Fitting a nanobody to a VapC family toxin

The surface this nanobody covers is mostly helical, with loops at its edges and a mix of hydrophobic and charged side chains. It belongs to a VapC family toxin from a type II toxin-antitoxin system of Plasticicumulans sp.

Target sequence: MIVVDAGALAAVLFLEAGYEPTLARIGEAPLCAPTLLPYELTNIRIVKERRQPSLAAALALQFDAFLRLDIDYVTPFQPEVAALARRYAVTAYDAAYLWLALTRSLPLVTIDSRLHTAWQQATAPHPS

Starting nanobody: EVQLVESGGGLVQAGGSLRLSCVASGITVRDDTLAWYRQPPGNERDWVATISPDEIGYADSVKGRFTVSRDNAKNTLYLQMNSLEPEDTATYYCWDVDDVIWGQGTLVTVSS

Predicted starting complex, target first:
């Protein structure tokens, strides 16, 4: 099982340029995400439609494929998300994904450099 | 060294009570967000309870039966577990969210 953020999933679902490495990282793994993910994916779709209206039908089919995914959604506990957001200087939106990966001991698949850096810092070995 | 050490786990009959402790050393947890999580055998780690300086929260499955508290003078987090059910059987972990430090866990087994 892996935690996937909205940017990484969108890259694969909507076939964004350079998606192939992200698809390889996801593979056929079961997906886990915060309950925030569908709202973020919906927003990404709407932004793409506004920029290229001729793609609306294709985006709708790709979004329907998203809705059929069996994603394990988890509701984050906000005080813990807030603590992580402050600790790693990321948004609460990013910290929700960090929170889920940390609390379930799952790999995090993201293409966002700030979230990736926060993940590396949070999972680095503690000094002995 | 920096660590969290849980204690107070064991075997208890359904309907019984246990009190778990989590003692921090090498760090001060006074103003941190602290949490209890549990991992049932063969399952994922699930949220149980969180205590921050301003808020306390509980999972629906334990609300009204479990109470989280802290003693800052002892650098210790507690979980009082009442009306235990077989479904509460798990390894219980404490977590310092601010420092991202987990304890080693303490096993709670609830027999019917």
């Amino acid at each position: 099982m892996i935690v996937v953020d909205a940017g990484a999933l969108a890259a694969v679902l909507f076939l964004e340029a350079g998606y192939e490495p992200t698809l390889a990282r996801i593979g056929e793994a079961p997906l886990c995400a915060p309950t925030l993910l569908p709202y973020e994916l919906t927003n990404i779709r709407i932004v793409k439609e506004r920029r290229q209206p001729s793609l609306a039908a294709a985006l709708a089919l790709q979004f329907d494929a998203f809705l059929r995914l069996d994603i394990d959604y988890v509701t984050p506990f906000q005080p813990e998300v807030a603590a992580l957001a402050r600790r790693y200087a990321v948004t609460a939106y990013d910290a929700a994904y960090l929170w889920l990966a940390l609390t379930r001991s799952l790999p995090l698949v993201t293409i966002d450099s700030r979230l990736h850096t926060a993940w590396q810092q949070a999972t680095a070995p503690h000094p002995s | 060294e920096v660590q969290l050490v849980e204690s107070g786990g064991g075997l208890v009959q359904a309907g019984g009570s246990l009190r778990l402790s989590c003692v921090a050393s090498g760090i001060t947890v006074r103003d941190d967000t602290l949490a209890w999580y549990r991992q049932p055998p063969g399952n994922e780690r699930d949220w149980v309870a969180t205590i921050s300086p301003d808020e306390i929260g509980y999972a629906d499955s334990v609300k009204g039966r479990f109470t989280v508290s802290r003693d800052n003078a002892k650098n210790t987090l507690y979980l009082q577990m009442n009306s235990l059910e077989p479904e509460d059987t798990a390894t219980y972990y404490c977590w310092d969210v601010d420092d991202v430090i987990w304890g080693q866990g303490t096993l709670v087994t609830v027999s019917s």

Every complex here is a computed model, and every binding outcome is a prediction rather than a measurement. Numbering runs sequentially along each chain, not by an antibody scheme.

At the start, the binder's Tyr37 and Thr50 hydrogen-bond to target Glu80, while its third binding loop, CDR3, reaches across target Leu84, Leu102 and His126. Each design makes substitutions in the best binder so far, called the baseline, and is compared with it.

Judge the Val97Ile plus Asp99Asn design: does binding to the target drop?

Prediction: Yes, it drops. In the baseline's CDR3, Val97 rests against target Glu80, Ala83 and Leu84, while Asp99 grazes target His126. The variant cannot be placed reliably on the target, and neither substitution can be singled out as the cause.

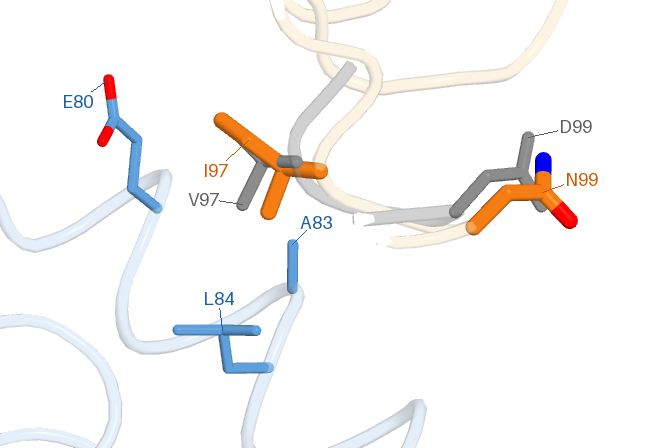
Val97Ile and Asp99Asn with target Glu80, Ala83 and Leu84; old side chains are gray, new ones orange and target residues blue. Here and below, any dashes link polar atoms that lie close in one sampled model; the description keeps to bonds found in a majority of the models.

Estimate whether Thr33Asn improves, impairs or maintains binding.

Prediction: Likely impairs. Thr33, in CDR1, only brushes target Pro79, Glu80 and Ala83, and with asparagine no dependable complex emerges. A more polar side chain may be a poor partner for proline and alanine.

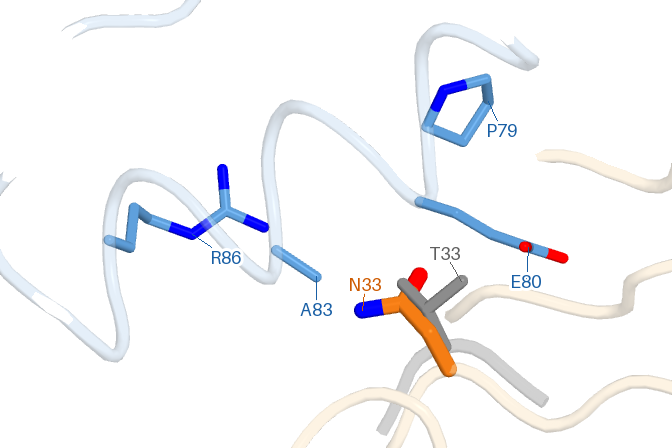
Thr33Asn with target Pro79, Glu80, Ala83 and Arg86.

Does the nanobody bind the target better with Thr33Met and Asp98Glu?

Prediction: Yes, better. Met33 settles against target Pro79, Glu80 and Ala83, which threonine hardly reaches. In CDR3, Glu98 keeps aspartate's backbone hydrogen bond to target Arg87. Elsewhere, binder Glu44 meets target Arg104 and binder Arg45 hydrogen-bonds to target Ser105, while binder Val97 loses target Ala83. Methionine's nonpolar reach plausibly helps, though this design cannot divide the credit. Both substitutions enter the baseline.

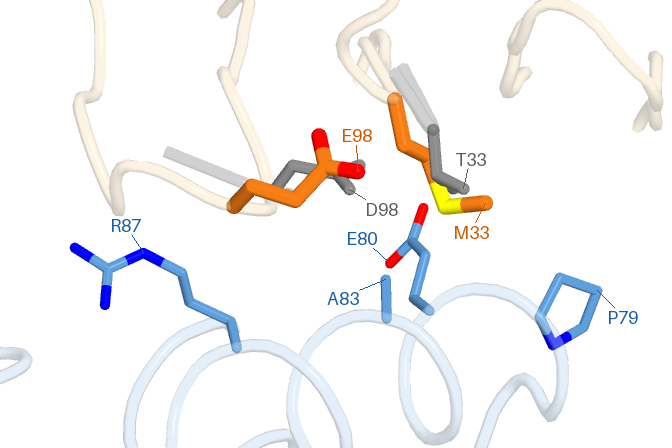
Thr33Met and Asp98Glu with target Pro79, Glu80, Ala83 and Arg87.

Consider Glu98Asp together with Asp99Asn: does binding drop?

Prediction: Yes, it drops. Asp98 retains the backbone hydrogen bond to target Arg87, but Asn99 loses the one Asp99 now makes to target His126 and merely skims both residues. Binder Val97 also comes off target Leu84, suggesting that CDR3 sits less snugly.

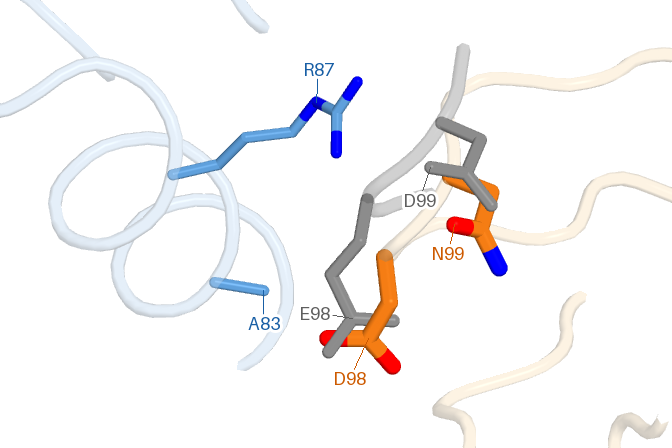
Glu98Asp and Asp99Asn with target Ala83 and Arg87.

Do Ala35Glu and Ile101Leu together improve, impair or maintain binding?

Prediction: They likely impair it severely. In the baseline, Ala35 of CDR1 just reaches target Glu80, and Ile101 of CDR3 lies against target His126. The variant has no trustworthy placement. A larger, acidic side chain could crowd and repel Glu80, but the pair alone cannot establish that.

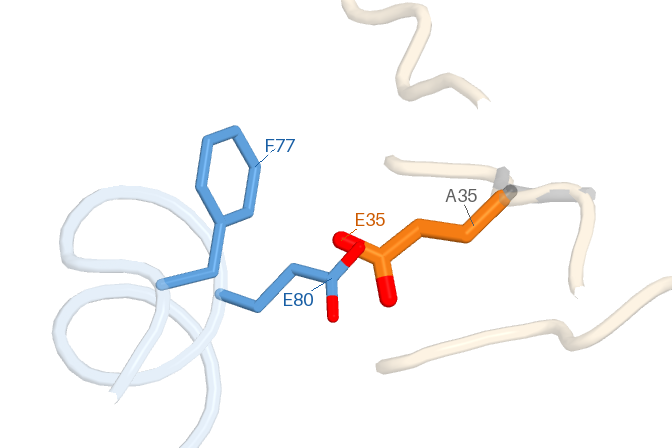
Ala35Glu, laid onto the baseline's pose, with target Phe77 and Glu80.

Does the nanobody bind better with Ile101Leu alone?

Prediction: No, about the same. Leucine lies against target His126 as isoleucine does, so either hydrophobic shape seems to serve. That points to Ala35Glu as the damaging half of the previous design. The baseline keeps Ile101.

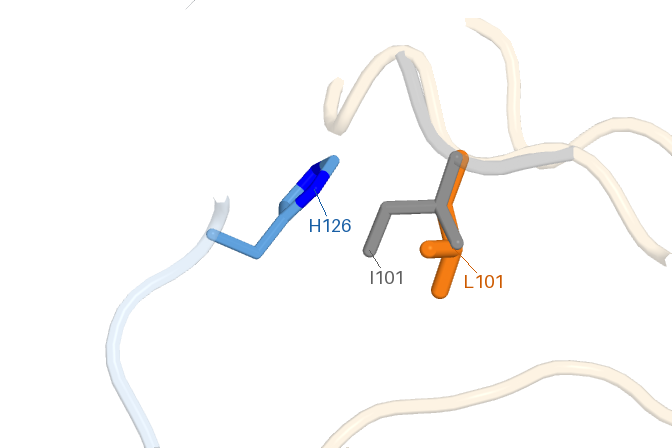
Ile101Leu with target His126.

Judge the Glu55Leu plus Val97Asp design: does binding drop?

Prediction: Yes, it drops steeply. Beforehand, Glu55 in CDR2 contacts target Pro79, and binder Val97 sits against target Glu80 and Leu84. Afterward, the binder's position is uncertain. A negative charge between a glutamate and a leucine looks costly, although Glu55Leu may contribute too.

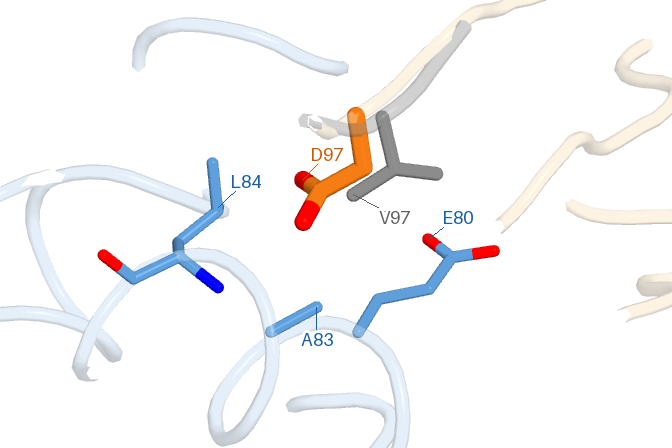
Val97Asp, laid onto the baseline's pose, with target Glu80, Ala83 and Leu84.

Estimate whether Glu98Asp by itself improves, impairs or maintains binding.

Prediction: Likely impairs. The backbone hydrogen bond to target Arg87 survives, but binder Val97 again loses target Leu84. Aspartate may subtly change how the loop lies. Because this undoes Asp98Glu alone, that substitution earns some credit for the earlier gain.

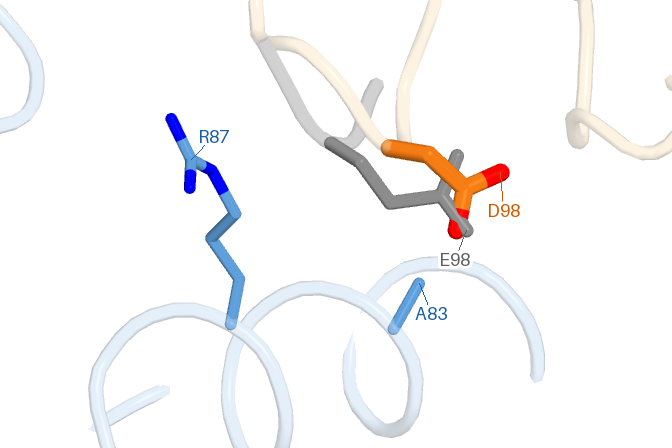
Glu98Asp with target Ala83 and Arg87.

Is binding better with Ala35Thr?

Prediction: No, far worse. Alanine makes only glancing contact with target Glu80, and threonine leaves no convincing bound arrangement. Since threonine is uncharged, lack of room is the simplest explanation covering both it and glutamate.

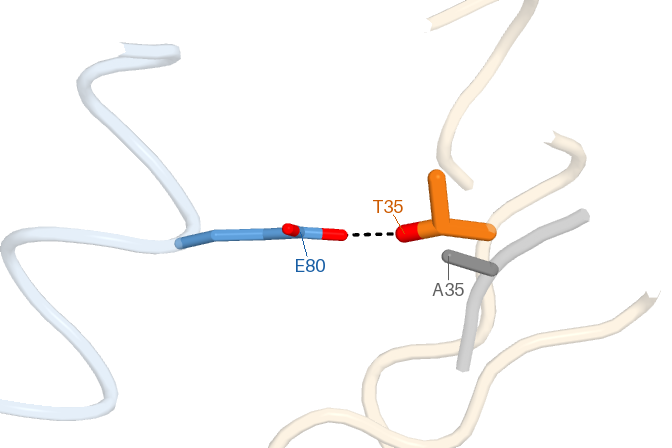
Ala35Thr with target Glu80.

Take Gly57Trp: does binding to the target drop?

Prediction: No, it climbs. Gly57 in CDR2 has no consistent contact with the target, whereas tryptophan lies against target Phe77 and Pro79. Its broad aromatic face suits those two rings, apparently outweighing the loss of binder Arg45's hydrogen bond to target Ser105 and binder Glu55's contact with Pro79. Trp57 joins the baseline.

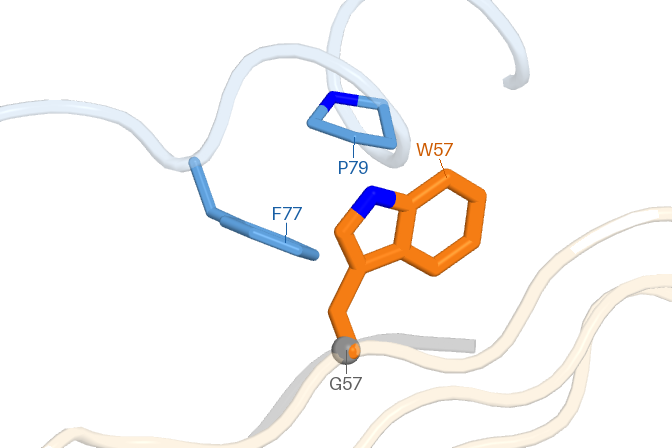
Gly57Trp with target Phe77 and Pro79.

Does Val100Ile improve, impair or maintain binding?

Prediction: Likely impairs, by a wide margin. Val100 in CDR3 nestles among target Tyr88, Leu102 and Ala122, with a backbone hydrogen bond to target His126. Isoleucine keeps everything except Ala122. The extra carbon may fit badly, but so small a contact change does not fully explain the drop.

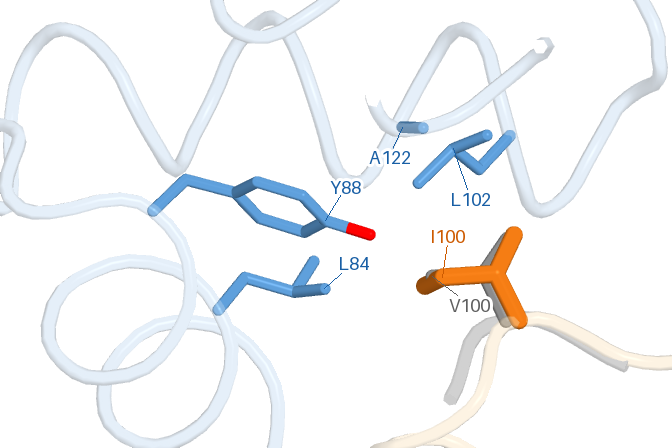
Val100Ile with target Leu84, Tyr88, Leu102 and Ala122.

Does the nanobody bind better with Glu98Ala?

Prediction: No, about the same. Alanine leans on target Arg87 in place of the backbone hydrogen bond, and binder Met33 loses target Ala83. Glutamate's charge and length thus seem dispensable, so aspartate's drawback is probably not just shortness. Glu98 stays.

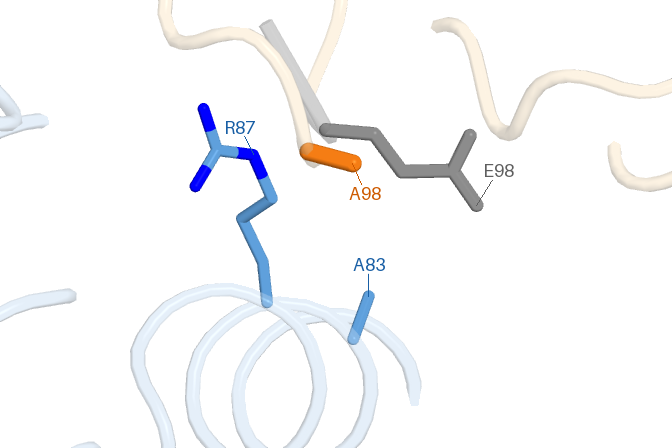
Glu98Ala with target Ala83 and Arg87.

Judge the Trp57Leu design: does binding drop?

Prediction: Yes, it drops sharply. Leucine still reaches target Phe77 and Pro79, but binder Thr50 no longer packs against target Phe77 and Glu80. Hydrophobic contact alone appears insufficient, and a branched side chain may disturb neighbors that a flat ring leaves in place.

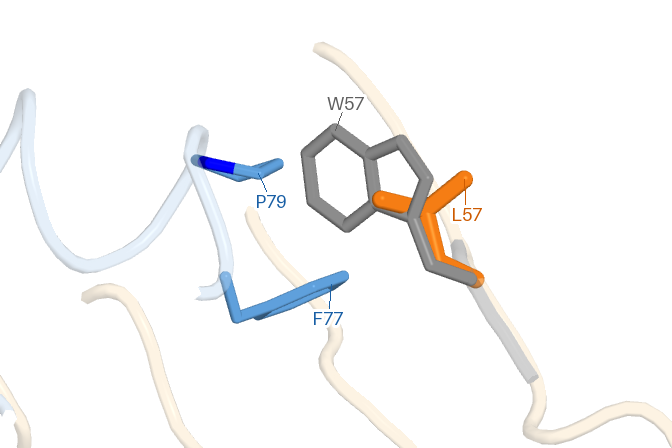
Trp57Leu with target Phe77 and Pro79.

Estimate whether Asp99Asn on its own improves, impairs or maintains binding.

Prediction: Likely improves. Both residues make a backbone hydrogen bond to target His126, so the contacts do not explain the gain. Shedding a negative charge from CDR3 might help. The earlier losses involving Asp99Asn come with a second substitution and different baselines, which may mask its value. Asn99 is carried forward.

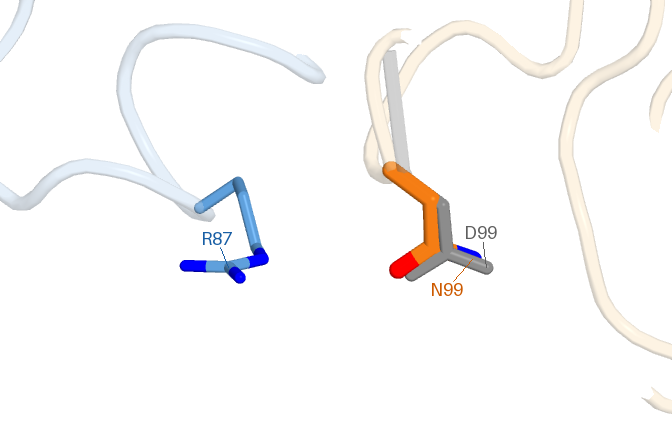
Asp99Asn with target Arg87.

Does the nanobody bind the target better with Val97Met?

Prediction: No, much worse. Valine fits against target Glu80 and Leu84, while the methionine variant finds no reliable seat. With the paired designs containing isoleucine and aspartate here, this suggests a spot suited to something compact and nonpolar.

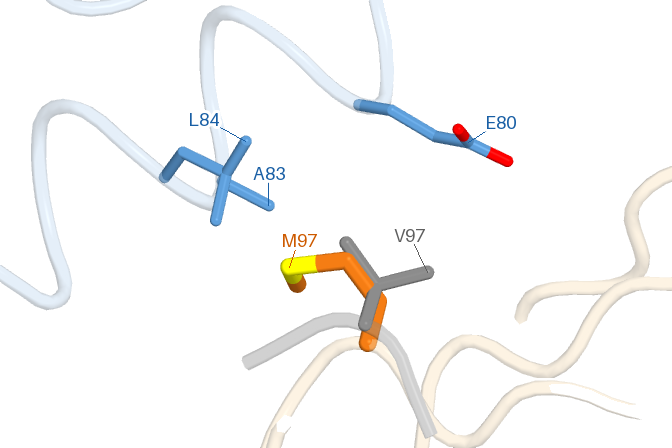
Val97Met with target Glu80, Ala83 and Leu84.

Consider Trp57Gly: does binding drop?

Prediction: Yes, it drops. Glycine gives up tryptophan's contacts with target Phe77 and Pro79 and makes no lasting ones of its own, supporting the value of the ring. The baseline keeps Trp57.

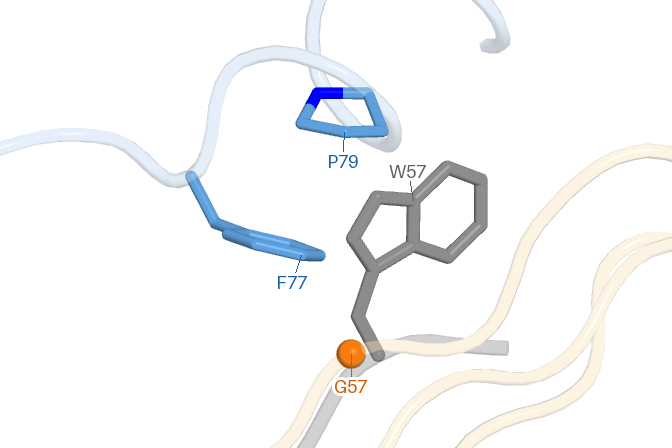
Trp57Gly with target Phe77 and Pro79.

The best design overall carries Thr33Met, Gly57Trp, Asp98Glu and Asp99Asn. It is predicted to bind far better than the starting nanobody, and its interface is modeled with confidence.

Final nanobody: EVQLVESGGGLVQAGGSLRLSCVASGITVRDDMLAWYRQPPGNERDWVATISPDEIWYADSVKGRFTVSRDNAKNTLYLQMNSLEPEDTATYYCWDVENVIWGQGTLVTVSS

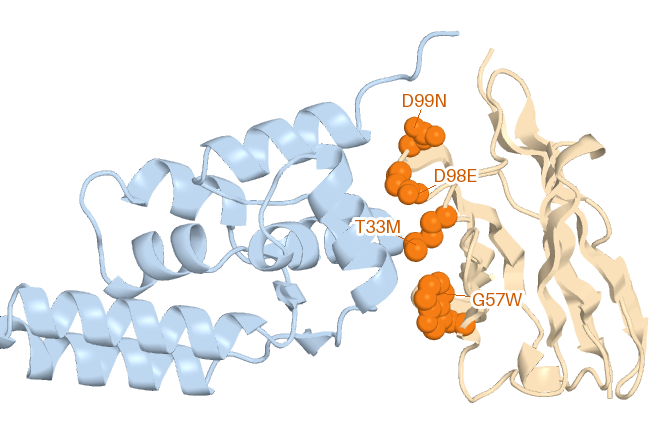
The final complex, with the target pale blue, the binder pale orange and the side chains that differ from the start as orange spheres.

For this target, the predictions favor a binder that surrounds target Glu80. Binder Tyr37 and Thr50 supply hydrogen bonds, with Met33, Trp95 and Val97 packed close by and a small alanine at position 35. Target Phe77 and Pro79 suit aromatic cover: binder Trp57 spans both, and Trp47 adds to the contact with Phe77.

In CDR3, the predictions favor valine at 97, against target Leu84, and at 100, among target Tyr88, Leu102 and Ala122. Backbone hydrogen bonds tie the final loop to target Tyr88 and His126. Binder position 98 accepts glutamate or alanine, 99 does better with asparagine once the other substitutions are in place, and 101 takes isoleucine or leucine.

The models argue against enlarging binder positions 35, 97 or 100, and against asparagine at 33, leucine or glycine at 57, and aspartate at 98 and probably 97. Added bulk is favored around target Phe77 and Pro79, and even there its shape appears to matter.